The starting design is an 85-residue minibinder whose two helices lie against a largely helical face of the target, a pectinesterase inhibitor 12-like protein from Brassiceae. The structures are computed, and each effect on binding described here comes from a calculation, not from an experiment.

Target sequence: MFASEKILNKMKFFIYLVGFFVLLNGITADKVADSVIQDSCKKITSLYDFCVASIKENPESQKVKNIDDLIIVALKNAMSNMTHVKGIVDKILKDRKYKSKAIIKPLRNCIKYYSEGTDLLAKVLENAKLRNYNKVLGSITDAVDVPLHCEYGFEGKNELKSPVKKENRVLTYLTGICESIIYSTARRN

Starting design: MSEKEKKIALLYKIAFMLAQIRFGFHIINLDIKEAILEVMESDLDEEEKREILKKLFELRRENKRGMREVDKVHRKYVEELESAE

Backbone model:
Amino acid sequence: MFASEKILNKMKFFIYLVGFFVLLNGITADKVADSVIQDSCKKITSLYDFCVASIKENPESQKVKNIDDLIIVALKNAMSNMTHVKGIVDKILKDRKYKSKAIIKPLRNCIKYYSEGTDLLAKVLENAKLRNYNKVLGSITDAVDVPLHCEYGFEGKNELKSPVKKENRVLTYLTGICESIIYSTARRN
Amino acid sequence: MSEKEKKIALLYKIAFMLAQIRFGFHIINLDIKEAILEVMESDLDEEEKREILKKLFELRRENKRGMREVDKVHRKYVEELESAE
């Protein structure tokens, strides 16, 4: 009887100690991550609310301790979203979900742009992991152009409506967040 | 201070000034991007949008070219610093 009560009490103490330690670390990490996110997003005044919300949607944002960690999260968000939008365009072409064949060339151009953009973002991501921001300033700026060039292909006399206008706007914002933070971080060098 | 140390200090100063010029090009690029977005979302006629966007994309391309030229010069000074160290 006494031995099993001692074991039970030791297990309760251990469970409470582990629970307290996990809670304390969770609160501290959340405050640091929130501070880094808010400070970095203030550099993008016209997009502050979008910047904070989009970064916080990624669970990896909870582990952000500094600007370098934040840049990684922002790049992953842009890459994941660009890959997703490419998939939308691929499906439109594959399923022939268009009213005019005139849209095929602009849509195929968008796929080419998204492929180039994901390659650019992957290069930026690998260099950001090494904190080599000066090497990728042109690359991140070129990645911002991808959704803009895609949308420009639908401007003309024929009433071509971009099927991904909202998605390209979001991509412009996500890549713009990456661009602004990377340029601000590289400015010192 | 030795002549080598004076040269290294000058190279750092030049590299820093070039990075600041590059940041200036970045700010201009942000302004052009905002103008592109405003035109894309406007009520302008589609023909007028296309012509204005063509000019804004040309300005963005030219600004990016200038930034790349500054980057090339900046990279040369950084590489010279690395070899001097």

On the binder's first helix, R22 hydrogen-bonds to target N134 and rests against L137, while F23 and H26 gather around target Y183. Further along, L37 meets target T172, M40 meets target L148 and E151, and E41 forms a salt bridge with target R169. On the second helix, R50, L53 and F57 lie against target Y152, R60 and K64 pair with the target's acidic patch at D142 and D145, and M67 reaches target T141 and Y183. Every substitution is in the binder.

## Round 1: position 74

Changing H to R at position 74 gives a better predicted binder, which becomes the running best. Both side chains, late in the second helix, only graze target N134 and N189. Binder E46 gains a hydrogen bond to the backbone of target G156, but that is far away, and the contacts do not clearly explain the gain.

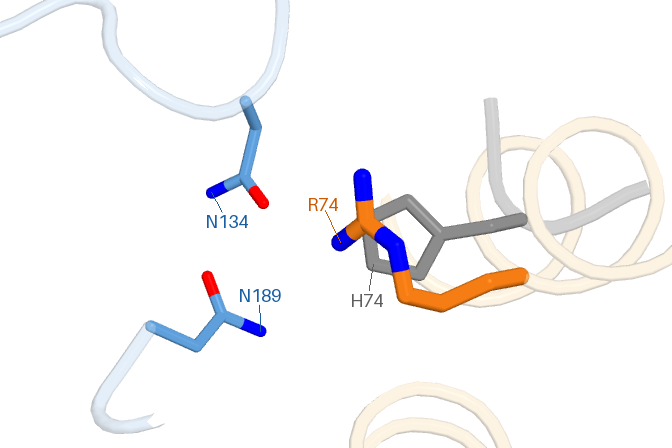
H to R at position 74 beside target N134 and N189, with the old side chain gray, the new one orange and target residues blue. Only one of the repeated predictions is pictured each time, with dashes for its possible hydrogen bonds; the text goes by what most predictions agree on, which may be fewer bonds.

## Round 2: position 26

With H to D at position 26, predicted affinity is far lower. The histidine lies against target E179 and Y183. Aspartate keeps Y183 and forms a salt bridge with target R187, but loses E179, and binder F23 slips off Y183. Replacing a ring with a short acid near E179 probably costs more than the salt bridge returns, and H26 stays.

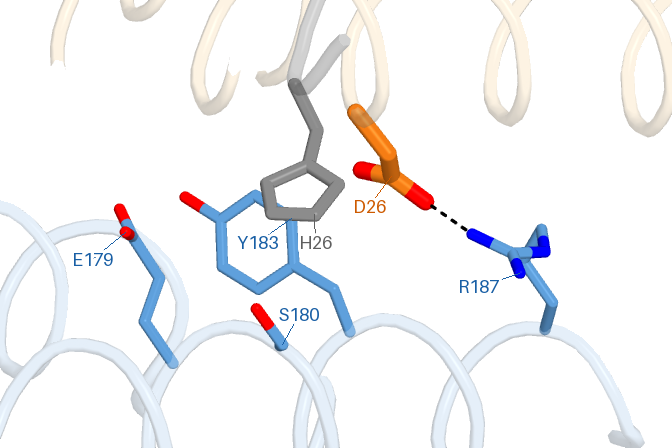
H to D at position 26, with target E179, S180, Y183 and R187.

## Round 3: position 22

The substitution R to E at position 22 is strongly disfavored by the calculation. Glutamate loses the hydrogen bond to target N134 and only brushes L137. Binder F23 and H26 also lose contact with target Y183 and E179, respectively, suggesting that the long arginine helps seat this part of the first helix. R22 is kept.

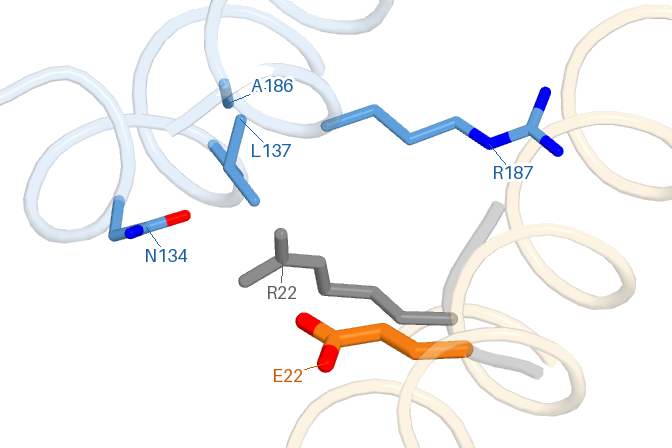
R to E at position 22, with target N134, L137, A186 and R187.

## Round 4: position 45

Replacing D with P at position 45 leaves predicted affinity about the same. Neither residue, in the loop between the binder's helices, has a lasting contact with the target. Proline restricts the backbone, which this loop appears to tolerate, but the substitution is not carried forward.

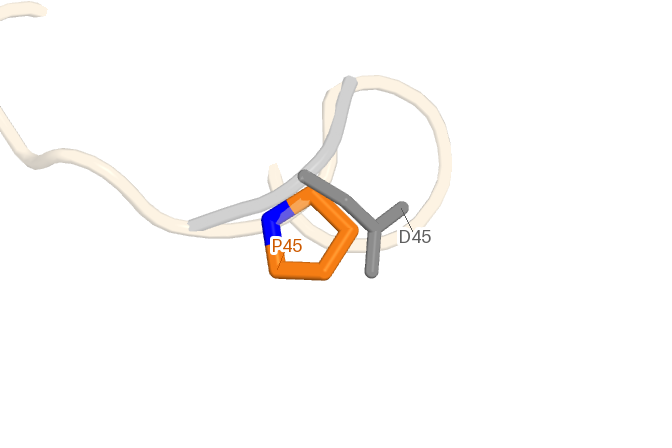
D to P at position 45, with no target residue close enough to be drawn.

## Round 5: positions 20, 53, 54 and 71

Together, Q to R at position 20, L to F at 53, K to G at 54 and D to E at 71 make a much poorer predicted binder. R20 loses the glutamine's contact with target R187, perhaps through charge repulsion. F53 trades target E155 for L148 and keeps Y152, while binder F57 loses Y152. G54 stays marginal to Y152, though glycine tends to weaken helices, and E71 gives up a faint contact with target N134. The blame cannot be divided, and all are dropped.

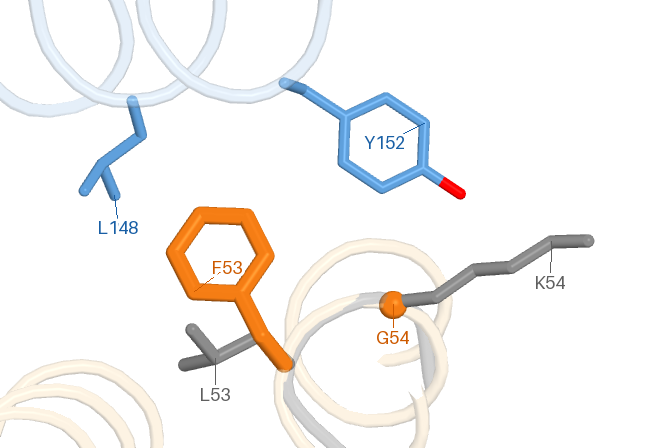
L to F at position 53 and K to G at 54, with target L148 and Y152 and the old binder laid onto the new pose.

## Round 6: position 30

The predicted effect of L to F at position 30 is neutral. The leucine, on the first helix, only skims target E179, whereas the larger ring reaches target I44. Binder F23 and K33 also pick up contacts, yet the added contacts bring no clear benefit, and the running best keeps L30.

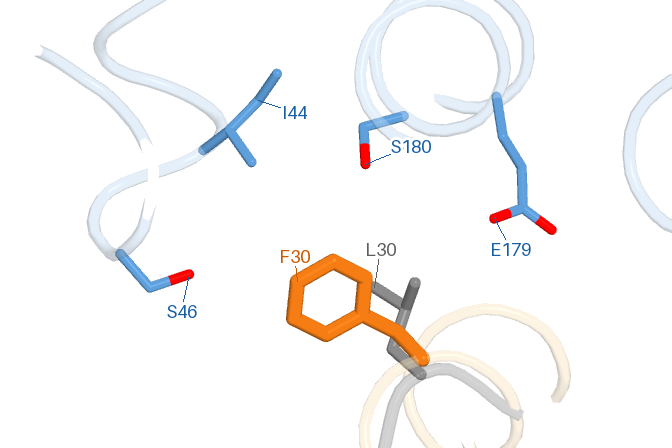
L to F at position 30, with target I44, S46, E179 and S180.

## Round 7: positions 26, 41, 46 and 67

Combining H to Q at position 26, E to D at 41, E to G at 46 and M to I at 67 makes little difference to predicted affinity. Q26 holds target Y183 but loses E179, and D41 preserves the salt bridge to target R169. G46 removes a negative charge near target E155, along with the hydrogen bond to G156, and I67 loses the methionine's contact with Y183. Gains and losses may be cancelling, and the set is not adopted.

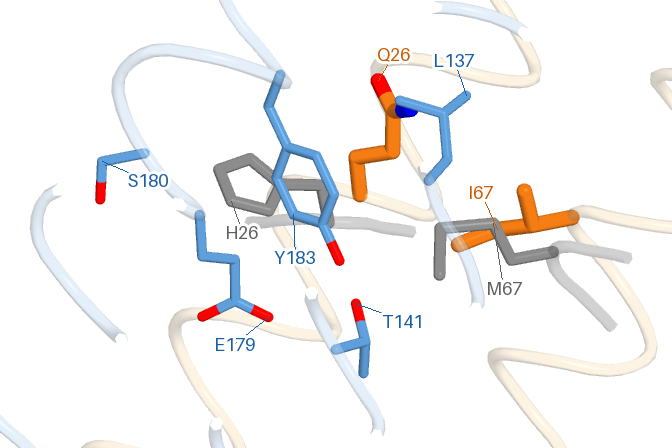
H to Q at position 26 and M to I at 67, with target L137, T141, E179, S180 and Y183.

## Round 8: positions 22, 33, 57 and 64

The set of R to W at position 22, K to Y at 33, F to W at 57 and K to Y at 64 is expected to hurt binding. The binder takes a different pose. W22 leaves target N134 and L137 for T141 and D145, Y33 meets target K165, and W57 moves from target L148, H149 and Y152 to E155. Y64 lies against target L148 and Y152, without the lysine's salt bridges. So many bulky rings may not fit the original pose, although none can be singled out, and none is kept.

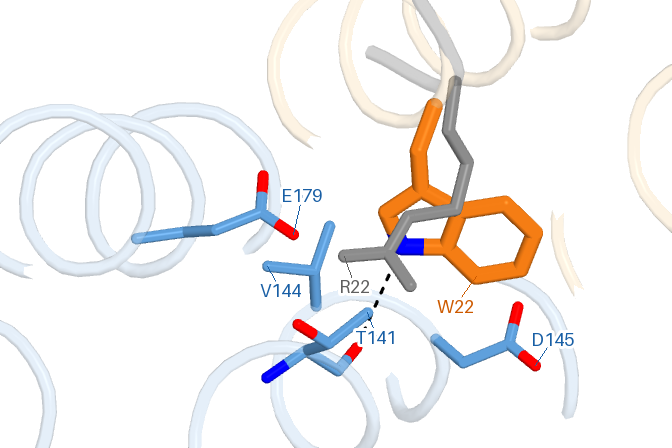
R to W at position 22, with target T141, V144, D145 and E179 and the old binder laid onto the new pose.

## Round 9: position 41

On its own, E to D at position 41 is favored by the calculation and joins the running best. The salt bridge to target R169 persists. Binder L37 now also contacts R169 and binder R50 hydrogen-bonds to target Y152 through the backbone, while binder M40 loses its backbone hydrogen bond to target K165. The shorter acid may let the end of the first helix settle more snugly.

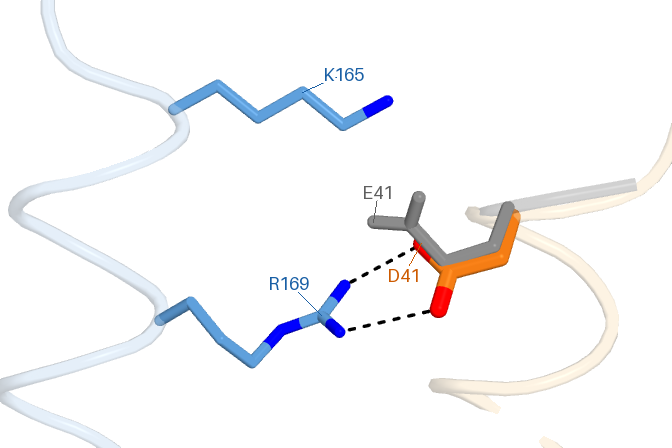
E to D at position 41, with target K165 and R169.

## Round 10: position 26

Predicted affinity is lower with H to Q at position 26 alone, so the histidine remains. Like aspartate, glutamine keeps target Y183 but loses E179, and binder F23 again comes off Y183, as does M67 here. The histidine ring seems to organize the packing around this tyrosine. In round 7, the benefit of D41 may have masked this cost.

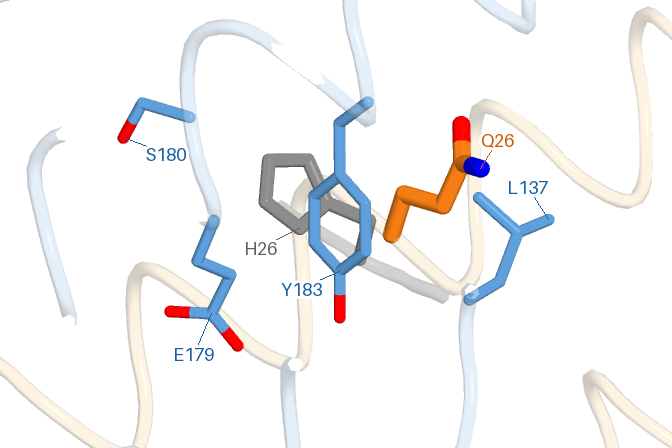
H to Q at position 26, with target L137, E179, S180 and Y183.

## Round 11: position 20

With Q to N at position 20, the design is neither a better nor a poorer predicted binder. Both amides hydrogen-bond to target R187, so the shorter side chain appears to do the same job. The running best is unchanged.

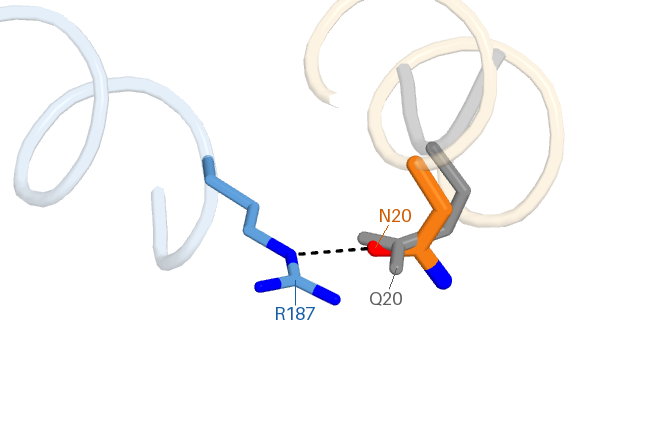
Q to N at position 20, with target R187.

## Round 12: position 46

The calculation is indifferent to E to R at position 46. The glutamate, at the start of the second helix, contacts target G156 but sits near the like charge of E155. Arginine instead reaches target E159 and hydrogen-bonds to the backbone of L160. One set of peripheral contacts seems as good as the other, and E46 stays.

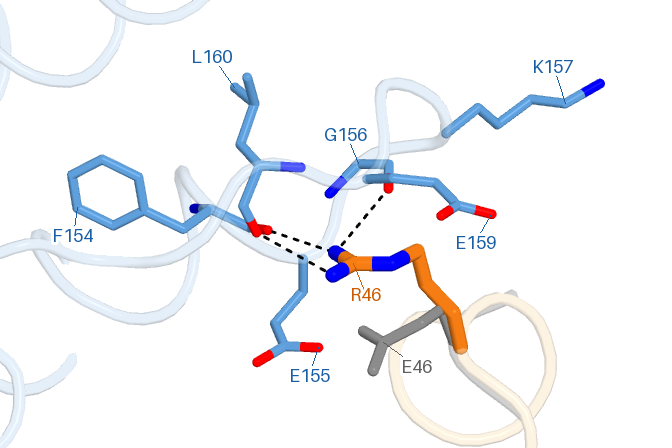
E to R at position 46, with target F154, E155, G156, K157, E159 and L160.

## Round 13: position 22

For R to K at position 22, the predicted effect is strongly negative. Lysine retains the positive charge and the hydrogen bond to target N134, but no longer rests against L137. Since glutamate also weakens that contact, arginine's reach and flat guanidinium group probably matter beyond its charge. R22 remains.

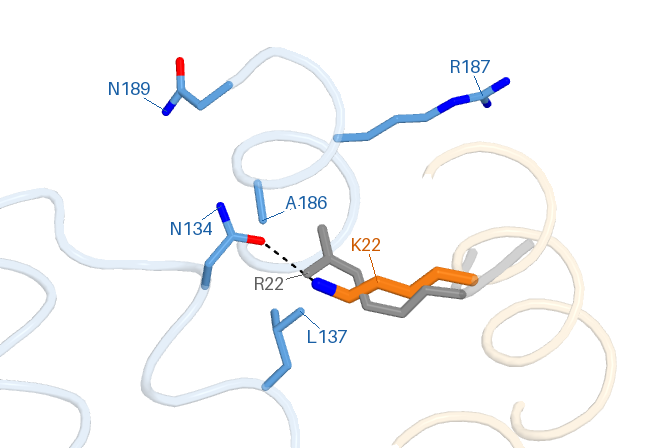
R to K at position 22, with target N134, L137, A186, R187 and N189.

## Round 14: positions 20, 30, 33 and 54

Making Q to N at position 20, L to F at 30, K to A at 33 and K to D at 54 raises predicted affinity, and all enter the running best. N20 keeps the hydrogen bond to target R187. F30 now nestles among target I44, L47, V144, T172 and G176, while A33 only grazes V144 and L148, part of the surface the lysine skimmed. D54 hydrogen-bonds to target Y152, which K54 hardly reached.

N20 and F30 were each neutral alone. Trimming K33 may make room for the ring, or the new bond from D54 may be what counts, but neither is tested separately.

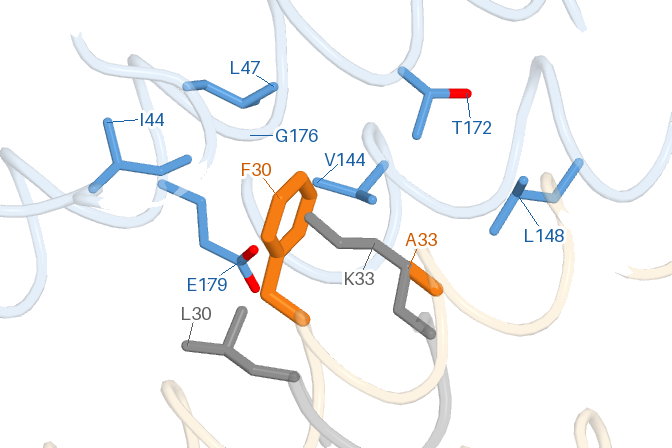
L to F at position 30 and K to A at 33, with target I44, L47, V144, L148, T172, G176 and E179.

## Round 15: position 23

Substituting Y for F at position 23 has no appreciable predicted effect. Either ring lies against target Y183, S184 and R187. The added hydroxyl makes no new hydrogen bond to the target, and F23 is retained.

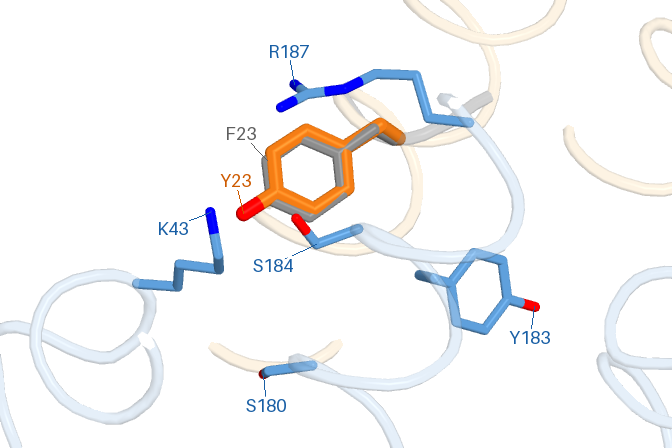
F to Y at position 23, with target K43, S180, Y183, S184 and R187.

## Round 16: position 74

The change from R to Q at position 74 yields a poorer predicted binder, and the arginine stays. Glutamine loses even the faint contacts with target N134 and N189. Arginine outranks histidine too, so length or positive charge may help here, though such light contacts leave the reason uncertain.

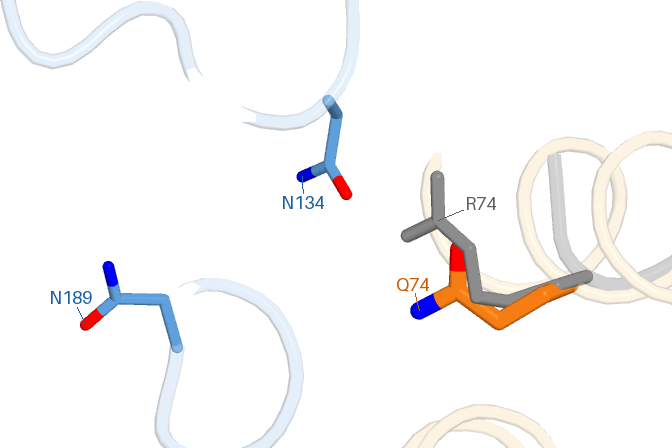
R to Q at position 74, with target N134 and N189.

## Round 17: position 20

Predicted affinity holds steady with N to E at position 20. A salt bridge to target R187 replaces the hydrogen bond. Solvent-exposed charge pairs often gain little over neutral hydrogen bonds, which may be the case here, and N20 is kept.

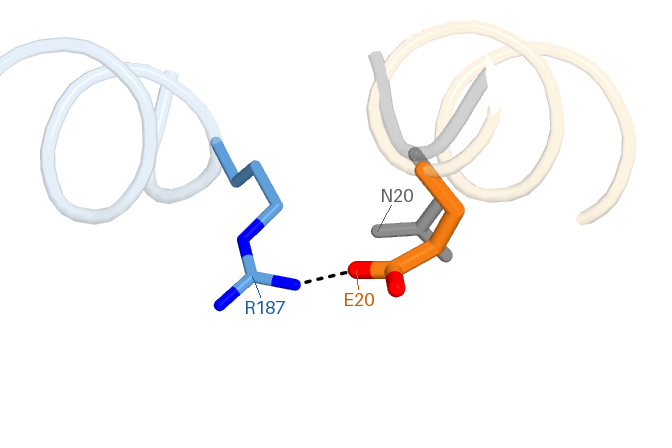
N to E at position 20, with target R187.

## Round 18: position 47

Shortening E to D at position 47 is expected neither to help nor to hurt. Both acids, early in the second helix, lack a stable contact with the target, and the charge is conserved. The substitution is not adopted.

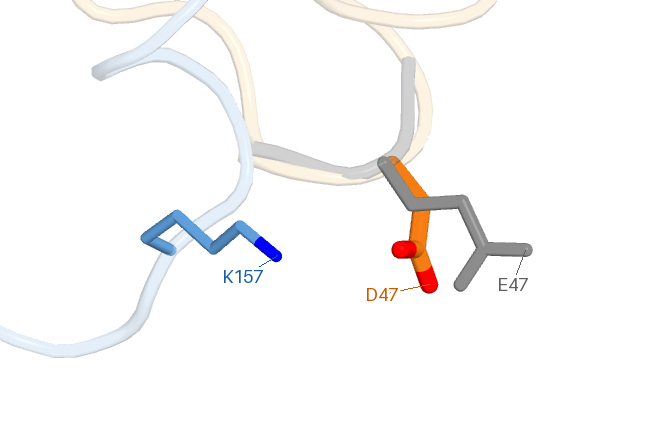
E to D at position 47, with target K157.

## What the predictions favor

The best design overall comes from round 14 and is a far better predicted binder than the start, with a confidently modelled interface. It carries R74, D41, N20, F30, A33 and D54.

Final design: MSEKEKKIALLYKIAFMLANIRFGFHIINFDIAEAILEVMDSDLDEEEKREILDKLFELRRENKRGMREVDKVRRKYVEELESAE

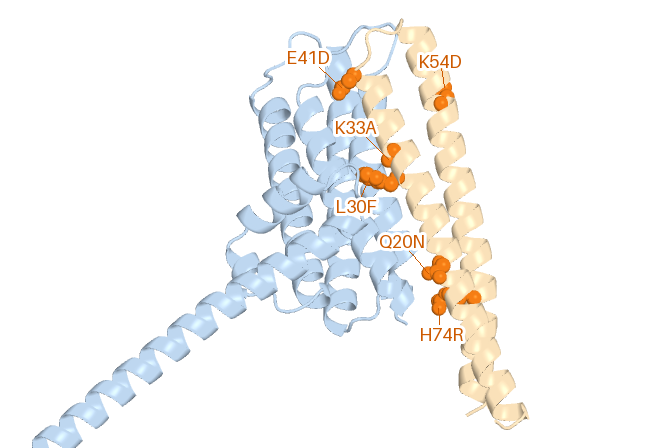
The whole final complex, with the target pale blue, the binder pale orange and the side chains that differ from the start as orange spheres.

On the first helix, the predictions favor arginine at 22 against target N134 and L137, histidine at 26 against target E179 and Y183, and an aromatic ring at 23. Position 20 accepts an amide or an acid facing target R187, and aspartate is preferred to glutamate at 41, beside target K165 and R169. Phenylalanine at 30 fills a largely nonpolar patch, with a gain seen only in combination with N20, A33 and D54.

On the second helix, the modelled interface relies on nonpolar L53 and F57 around target Y152, with D54 hydrogen-bonding to it, and on basic R60 and K64 at the target's acidic patch, although none of these is tested alone. Arginine is favored at 74, while positions 45 to 47 tolerate the substitutions tried.

The predictions argue against replacing R22, even with lysine, against exchanging H26 for aspartate or glutamine, and against adding several bulky rings at once. They favor preserving the fit around target L137 and Y183 over simply adding salt bridges.